# Fitting a nanobody to antibiotic biosynthesis monooxygenase

The surface this nanobody covers on antibiotic biosynthesis monooxygenase is mostly helical, with a few loop residues alongside. It mixes hydrophobic side chains, acidic and basic groups, and exposed backbone.

Target sequence: MIARVWRGWTEPADADEYEAFVTETVFPDAKHEIADLESFEVLRRDAGGEVEFVTIARFASWDGVEAFAGEDHETAHVPDRAEELLARYEETVAHYEVRS

Starting nanobody: EVQLVESGGGVVQPGGSLRLSCAASGFTFSEYEMSWVRQAPGKGPEWVSSISRDGGSTLYADSVKGRFTISRDNSKNTLYLQMNSLRPEDTALYYCAKENFFKPGFHYSSQGTLVTVSS

Structure prediction before any mutation:
């Protein structure tokens, strides 16, 4: 099992809209499209004038990661709506082997 | 699964008109940019037009500007292409395409709808 972990930050005023987009559109559509997407979590905290989000998507295999993010899966490709809402974000995405 | 089903193609004489439709399912249609792409026999794919998720912004290839109009109805999950003043060089298989959120490029249907412009 592979965990794909990514961080982004919003202004406080944009945080609720970003959260709704990710939880109600992005991951439900991805889960509907990609059988190997097992689960996802969206974590949120206040971070000194910004709101930090961590997304954790779990895939059964690397095939699922490539179906989701393409062959260049370490580069962050950001939907236009997310880019409008995010103040900043990681340009790369970390992948981890799940051990437990 | 993402499904995109085109219809409205056919045979028409030069100067004629056709309206293409694309029925979409398996994703939140109103949240995605949509495009029309065409492929003429023996040619590579050619981008035709794109429309923003709310329909407020449209772009056209120079070859179709002023003749083609892209539109969408988010309440019906349907994309449209009105094609006027058709020319023989518009003959192609037309596909609707959905933007990908997390990888480059577009998701295309496998079928498309055939437009033939001939006298």
């Amino acid at each position: 099992m592979i965990a794909r972990v990514w961080r982004g930050w919003t202004e406080p005023a944009d945080a609720d809209e970003y959260e709704a987009f990710v939880t109600e559109t992005v991951f439900p559509d991805a889960k509907h499209e990609i059988a190997d997407l097992e689960s996802f979590e969206v974590l949120r905290r206040d971070a000194g004038g910004e709101v930090e989000f961590v997304t954790i998507a779990r895939f059964a295999s690397w095939d699922g990661v490539e179906a989701f993010a393409g062959e260049d899966h370490e580069t962050a490709h950001v939907p236009d709506r997310a880019e409008e809402l995010l103040a900043r974000y990681e340009e790369t995405v970390a992948h981890y082997e799940v051990r437990s | 699964e993402v499904q995109l089903v085109e219809s409205g193609g056919g045979v028409v004489q030069p100067g004629g008109s056709l309206r293409l439709s694309c029925a979409a399912s398996g994703f939140t249609f109103s949240e995605y940019e949509m495009s029309w792409v065409r492929q003429a026999p023996g040619k590579g794919p050619e981008w035709v037009s794109s429309i923003s998720r709310d329909g407020g912004s449209t772009l056209y290839a120079d070859s179709v500007k002023g003749r083609f109009t892209i539109s969408r109805d988010n309440s019906k999950n349907t994309l449209y292409l009105q094609m006027n003043s058709l020319r023989p060089e518009d003959t192609a298989l037309y596909y609707c395409a959905k933007e990908n959120f997390f990888k480059p490029g577009f998701h295309y249907s496998s079928q498309g709808t055939l437009v033939t412009v001939s006298s």

All structures and binding effects here are predictions, not measurements, and may be mistaken.

Each candidate mutates the template, meaning the best binder so far. Numbering runs sequentially along each chain rather than by an antibody scheme, and CDR1, CDR2 and CDR3 are the nanobody's binding loops.

## 1. Thr28Arg and Tyr32Arg

Problem: In CDR1, Thr28 and Tyr32 hydrogen-bond to target Asp29, and Thr28 also rests against target Thr25. Does this acidic site welcome Thr28Arg and Tyr32Arg?

Solution: Predicted affinity falls sharply, and the starting design remains the template. No reliable pose emerges. Despite their complementary charge, arginines may be too long to reproduce the original hydrogen bonds.

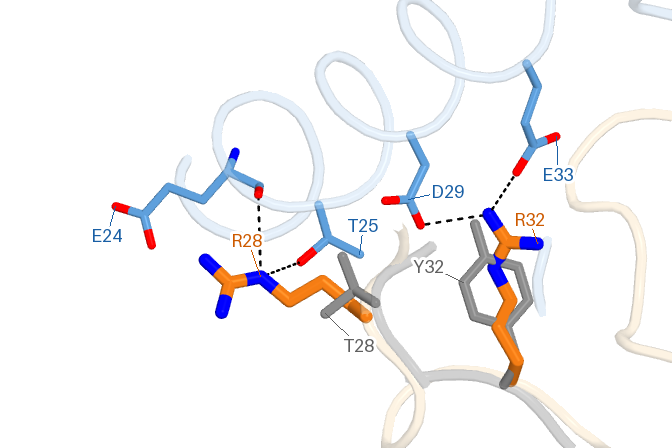
Thr28Arg and Tyr32Arg, with old side chains gray and new ones orange, near target Glu24, Thr25, Asp29 and Glu33 in blue. Each close-up shows one of several predicted models, with close polar atoms joined by dashes; a bond that most other predictions lack is treated as absent in the text.

## 2. Thr28Asp and Glu33Tyr

Problem: Binder Glu33 lies near the like-charged target Asp80, while binder Thr28 bonds to target Asp29. What follows from pairing Thr28Asp with Glu33Tyr?

Solution: The calculation strongly disfavors the pair and cannot place the binder with confidence. Any relief near target Asp80 may be outweighed by new repulsion at target Asp29.

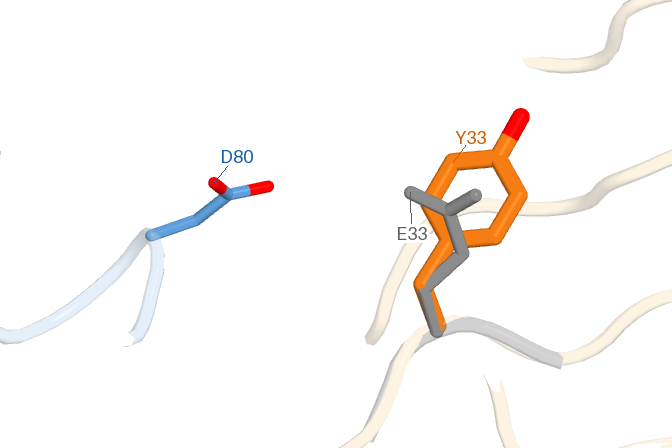
Glu33Tyr near target Asp80, with the candidate superimposed on the template's pose.

## 3. Asp54Gly and Pro104Arg

Problem: Asp54 in CDR2 has no lasting target contact, and Pro104 in CDR3 leans on target His77. How do Asp54Gly and Pro104Arg fare?

Solution: The score is essentially level, so the template stays. Gly54 is likewise unengaged and Arg104 still meets target His77, which may explain the tie.

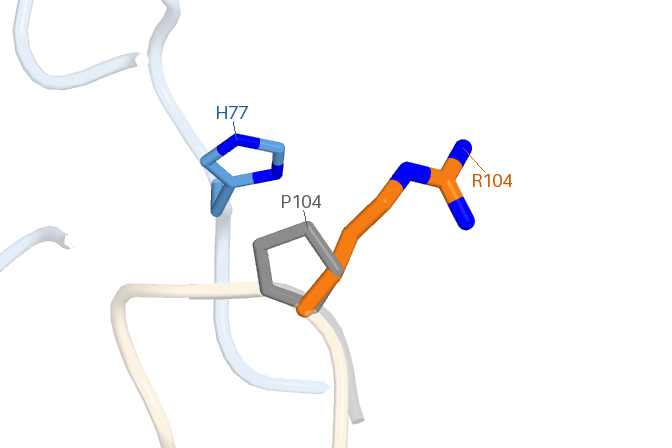
Pro104Arg beside target His77.

## 4. Gly26Thr and Arg53Trp

Problem: Binder Gly26 grazes target His32. Arg53 in CDR2 forms a salt bridge with target Glu84 but also lies against the positive target Arg81. What do Gly26Thr and Arg53Trp bring?

Solution: This candidate outperforms in silico and becomes the template. Trp53 packs against target Arg81 and hydrogen-bonds to target Glu84, while binder Glu99 gains a bond to the backbone of target Asp80. Thr26 remains marginal. Relief of charge repulsion is a plausible reason, though neither mutation is tested alone.

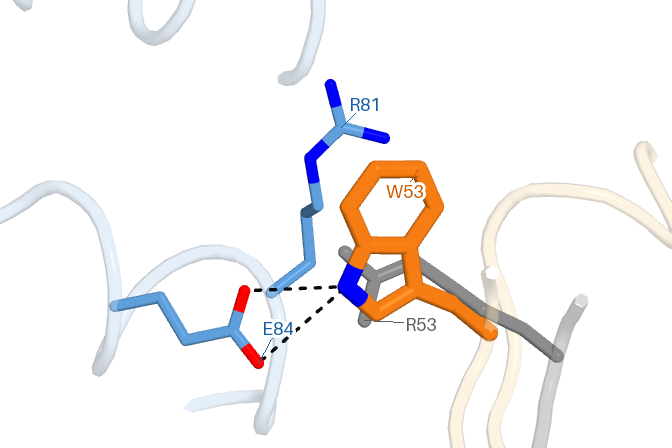
Arg53Trp with target Arg81 and Glu84.

## 5. Pro104Arg

Problem: Binder Pro104 still rests on target His77. What does Pro104Arg do by itself?

Solution: Predicted affinity hardly moves, and proline stays. Arginine only brushes the histidine, suggesting that this packing contributes little.

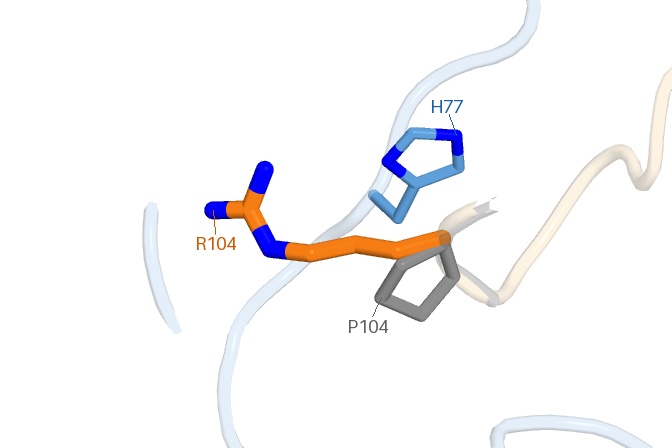
Pro104Arg and target His77.

## 6. Phe102Thr

Problem: Phe102 in CDR3 contacts target Val26, Phe68 and Pro79. What happens when Phe102Thr puts a small polar side chain there?

Solution: Predicted affinity rises, and the mutation is carried forward. Thr102 sits against target Phe68 and hydrogen-bonds to its backbone. Binder Asn100 gains a backbone bond to target His77, and binder Lys103 now touches target Phe68. Some contacts elsewhere disappear, including the bond from binder Trp53 to target Glu84. The smaller residue probably lets CDR3 settle closer to the target's backbone.

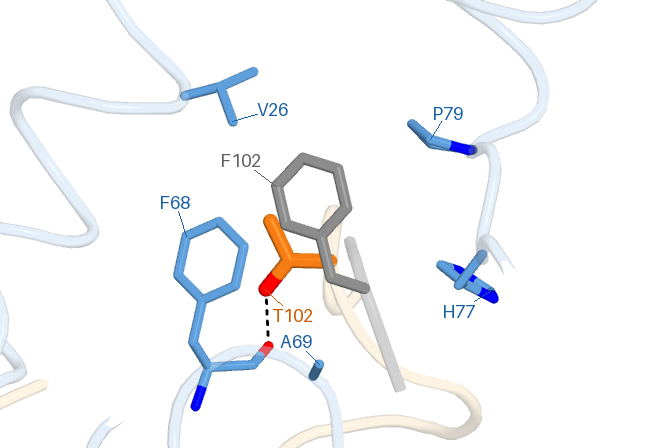
Phe102Thr among target Val26, Phe68, Ala69, His77 and Pro79.

## 7. Trp53Tyr and Glu99Asn

Problem: Binder Trp53 lies on target Arg81, and binder Glu99 skims target Pro79 and Asp80. Where do Trp53Tyr and Glu99Asn lead?

Solution: The result is far inferior by the score. Tyr53 contacts target Arg81 and bonds to target Glu84, but Asn99 has no stable partner. Hydrogen bonds from binder Thr28 to target Asp29 and from binder Asn100 to target His77 vanish, so a local gain may come with a costly shift elsewhere.

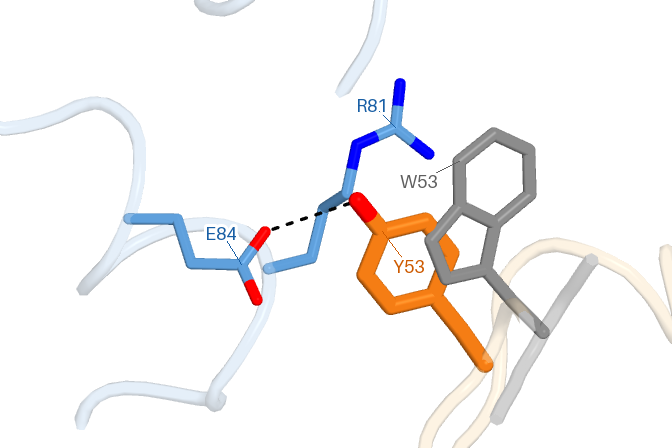
Trp53Tyr with target Arg81 and Glu84.

## 8. Phe101Leu

Problem: Phe101 in CDR3 covers target Phe21, Val26 and Pro79. Does Phe101Leu change the picture?

Solution: The calculation is indifferent, and the template stands. Leucine reaches the same residues, so this hydrophobic patch appears not to require an aromatic ring.

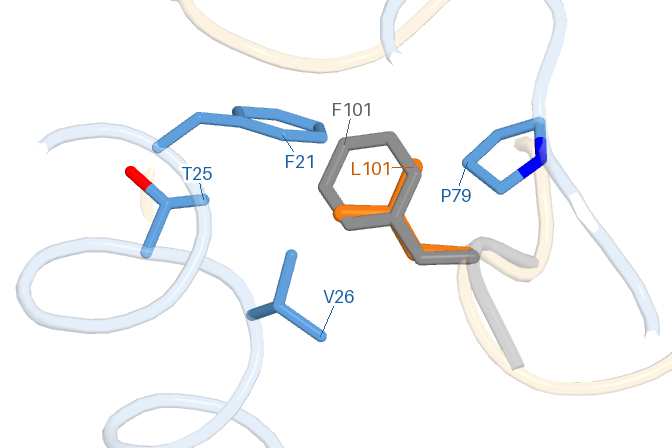
Phe101Leu near target Phe21, Thr25, Val26 and Pro79.

## 9. Thr26Tyr, Glu31Met and Phe101Leu

Problem: Binder Thr26 grazes target His32, binder Glu31 touches target Thr25 and forms a salt bridge with target Arg81, and binder Phe101 covers the hydrophobic patch. How do Thr26Tyr, Glu31Met and Phe101Leu combine?

Solution: The calculation favors the trio, making it the template. Met31 gives up the salt bridge and lies against target Phe21 and Thr25. Leu101 retains target Phe21 and Pro79, Tyr26 stays peripheral, and binder Val2 gains a backbone bond to target Glu33. Better burial of target Phe21 may help, but no single mutation can claim the gain.

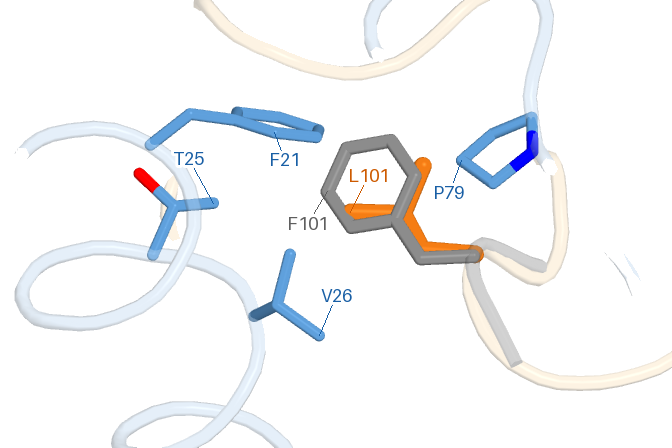
Phe101Leu with target Phe21, Thr25, Val26 and Pro79.

## 10. Tyr26Thr, Thr28Tyr and Thr102Ile

Problem: Binder Tyr26 skims target His32, while binder Thr28 and Thr102 bond to target Asp29 and Phe68, respectively. What comes of Tyr26Thr, Thr28Tyr and Thr102Ile?

Solution: The candidate underperforms badly in silico, with no trustworthy pose. Replacing both small hydrogen-bonding threonines is a likely cause, although there are no contacts to confirm it.

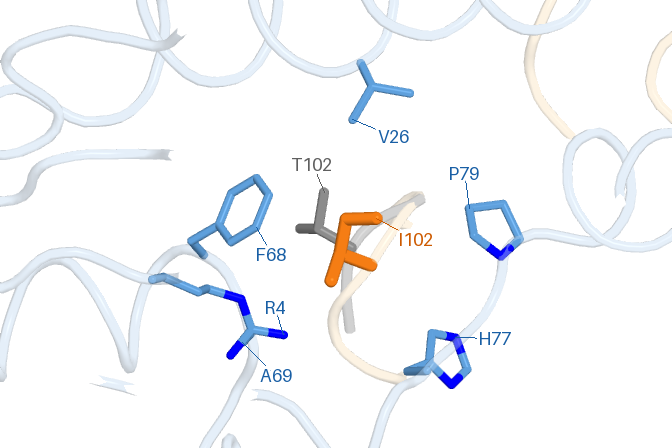
Thr102Ile with target Val26, Phe68, Ala69 and His77.

## 11. Leu101Phe and Thr102Phe

Problem: Binder Leu101 touches target Phe21 and Pro79, and binder Thr102 bonds to target Phe68. What if Leu101Phe and Thr102Phe restore the original rings?

Solution: Predicted affinity falls steeply. Both rings find hydrophobic partners, but the bond to the backbone of target Phe68 is gone, as is that residue's contact with binder Lys103. Candidates 6 and 8 point to position 102 as the likelier cause.

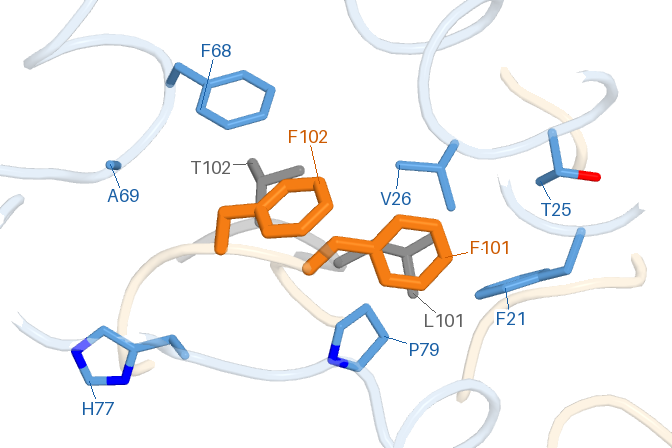
Leu101Phe and Thr102Phe among target Phe21, Val26, Phe68 and Pro79.

## 12. Thr28Asp and Thr102Val

Problem: Binder Thr28 bonds to target Asp29, and binder Thr102 to the backbone of target Phe68. How do the similarly sized replacements Thr28Asp and Thr102Val compare?

Solution: They are heavily disfavored by the calculation. Asp28 bonds to target Thr25 but keeps only a backbone bond to target Asp29. Val102 touches target Phe68 and Ala69 without hydrogen bonding. Matching size seems insufficient when both hydroxyls are lost.

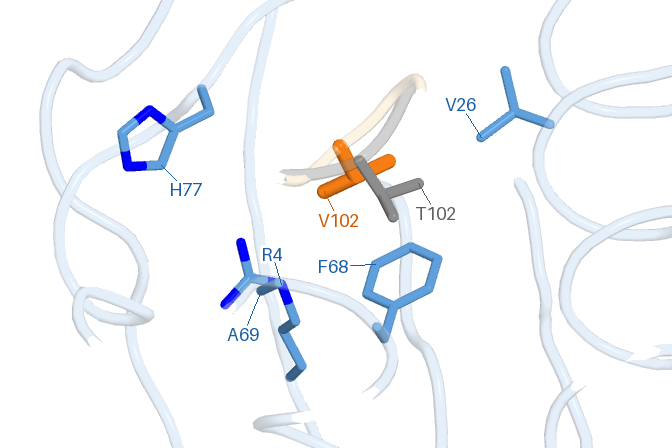
Thr102Val near target Val26, Phe68 and Ala69.

## 13. Tyr32Asn, Thr102Arg and Lys103Thr

Problem: Binder Tyr32 contacts target Thr25 and Asp29, and binder Thr102 holds target Phe68. Binder Lys103 lies along target Phe68 to Gly70 and bonds to target Ala67 and His77. What about Tyr32Asn, Thr102Arg and Lys103Thr?

Solution: By the score, this set is much inferior. Arg102 bonds to the target's backbone and forms a salt bridge with target Glu33. However, Asn32 scarcely reaches target Asp29, and Thr103 loses the bond to target Ala67. The shortened side chains may give up more than arginine adds.

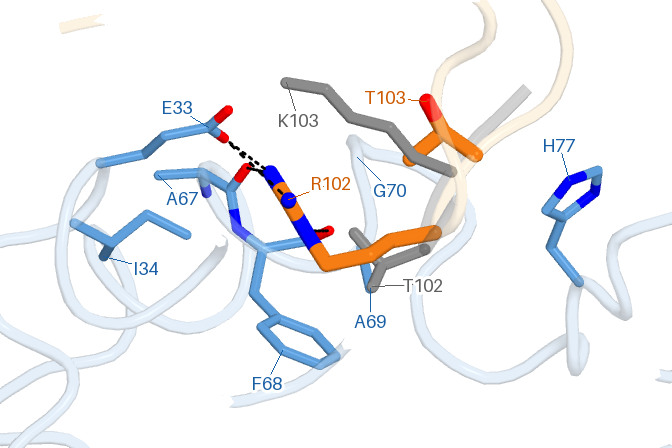
Thr102Arg and Lys103Thr with target Glu33, Ala67, Phe68, Ala69 and His77.

## 14. Phe27Asn and Asn100Trp

Problem: Binder Phe27 lightly touches target Asp29, as binder Asn100 does target His77. What is the effect of Phe27Asn and Asn100Trp?

Solution: Predicted affinity falls. Asn27 disengages, and Trp100 only skims target Glu33 and His77. Binder Lys98 gains a salt bridge with target Glu33, but binder Thr28 and Tyr32 lose part of their hold on target Asp29, perhaps because CDR1 shifts.

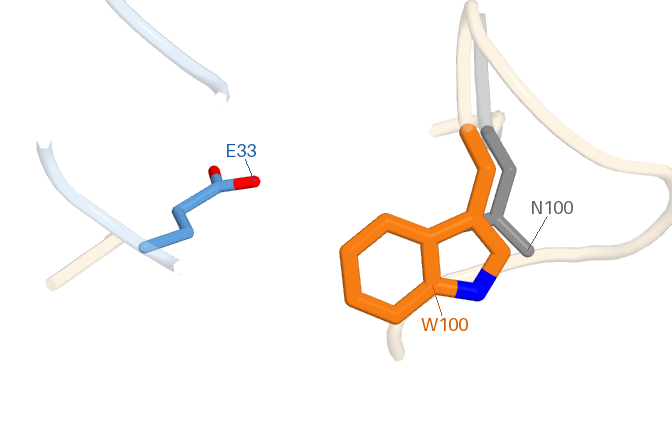
Asn100Trp near target Glu33.

## 15. Thr28Ala, Met31Thr and Thr102His

Problem: Binder Met31 rests on target Phe21 and Thr25, while binder Thr28 and Thr102 bond to target Asp29 and Phe68. How do Thr28Ala, Met31Thr and Thr102His perform?

Solution: They underperform by a wide margin in silico. His102 preserves the backbone bond, but Ala28 no longer bonds to target Asp29 and Thr31 misses target Phe21. These CDR1 losses could account for the drop.

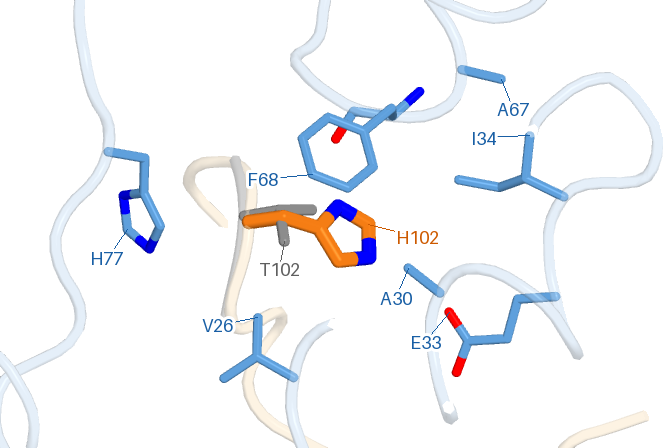
Thr102His among target Val26, Ala30, Glu33 and Phe68.

## 16. His107Lys

Problem: His107, late in CDR3, has no consistent target partner. Does His107Lys make a difference?

Solution: The score is about the same, and histidine stays. Lys107 forms a salt bridge with target Glu33, while binder Val2 loses its backbone bond to that residue. The changes may cancel, or the bridge may simply be worth little.

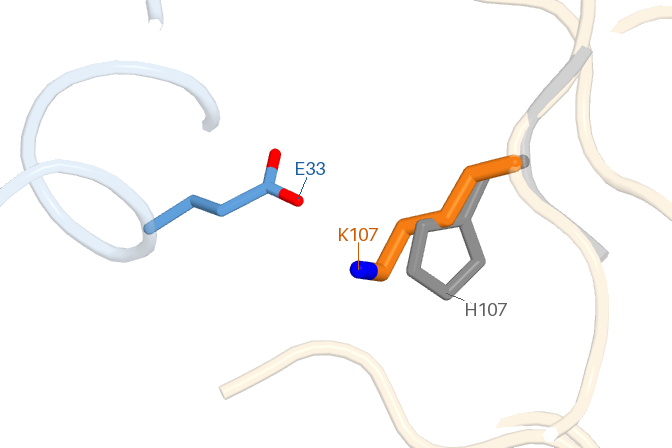
His107Lys beside target Glu33.

## 17. Phe27Val and Asn100Asp

Problem: Binder Phe27 and Asn100 make glancing contact with target Asp29 and His77, respectively. What do Phe27Val and Asn100Asp do?

Solution: The calculation strongly disfavors them. Both light contacts persist and binder Val2 loses its bond to target Glu33, which hardly explains so large a drop.

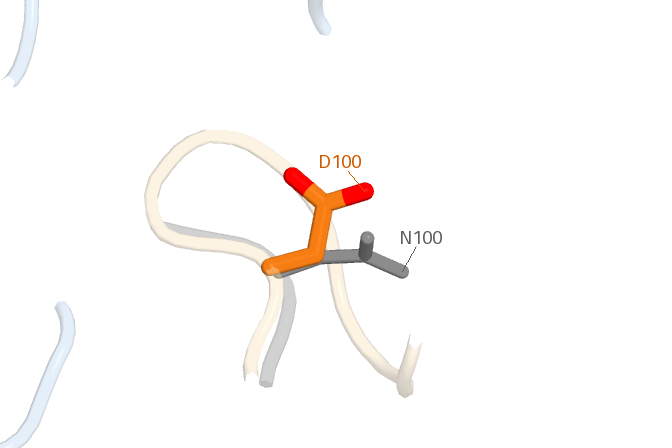
Asn100Asp, with no target residue near enough to draw.

## 18. Thr102Val and Lys103Gln

Problem: Binder Thr102 and Lys103 hydrogen-bond to the target's backbone at Phe68 and Ala67. How does the interface respond to Thr102Val and Lys103Gln?

Solution: Predicted affinity falls a long way, and the pose is unresolved. Valine lacks a hydroxyl and glutamine lacks lysine's charge and reach, so CDR3 may lose its hold on that backbone.

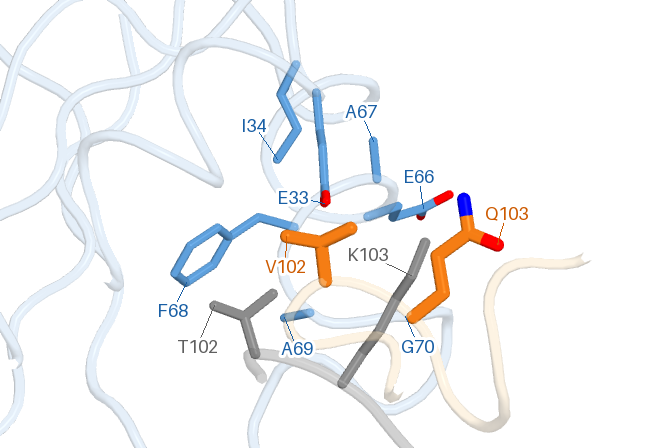
Thr102Val and Lys103Gln with target Glu66, Ala67, Phe68, Ala69 and Gly70.

## What the target asks of a binder

Candidate 9 is the best overall, with predicted affinity far above the start and a confidently modelled interface. It carries Gly26Tyr, Glu31Met, Arg53Trp, Phe101Leu and Phe102Thr.

Final nanobody: EVQLVESGGGVVQPGGSLRLSCAASYFTFSMYEMSWVRQAPGKGPEWVSSISWDGGSTLYADSVKGRFTISRDNSKNTLYLQMNSLRPEDTALYYCAKENLTKPGFHYSSQGTLVTVSS

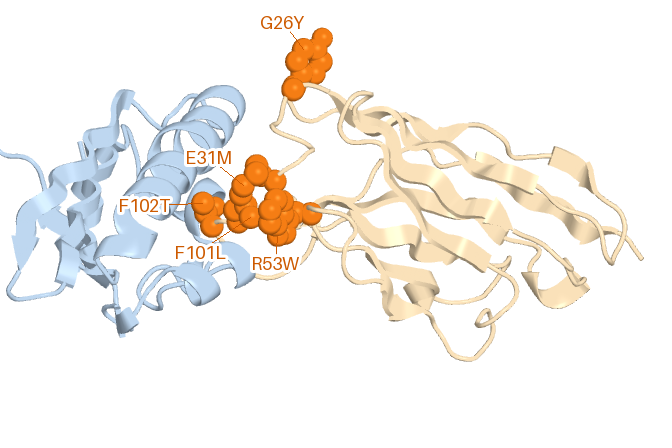
The final complex, with the target pale blue, the binder pale orange and side chains that differ from the start as orange spheres.

In CDR3, the predictions favor leucine or phenylalanine at 101 over target Phe21 and Pro79, followed by Thr102 and Lys103 bonding to the target's backbone. The preference for small, polar threonine over phenylalanine at 102 is the clearest lesson, since a lone mutation shows it. Binder positions 104 and 107 tolerate the basic residues tried.

In CDR1 and CDR2, where the evidence comes from combined mutations, the predictions favor the hydroxyl-bearing Thr28 and Tyr32 at target Asp29, nonpolar Met31 against target Phe21, and neutral, aromatic Trp53 against target Arg81.

They argue against disturbing the hydrogen bonds to target Asp29, Ala67 and Phe68, against assuming that lightly engaged binder residues such as Phe27 and Asn100 are free to change, and against counting on a new salt bridge to repay lost hydrogen bonds and packing.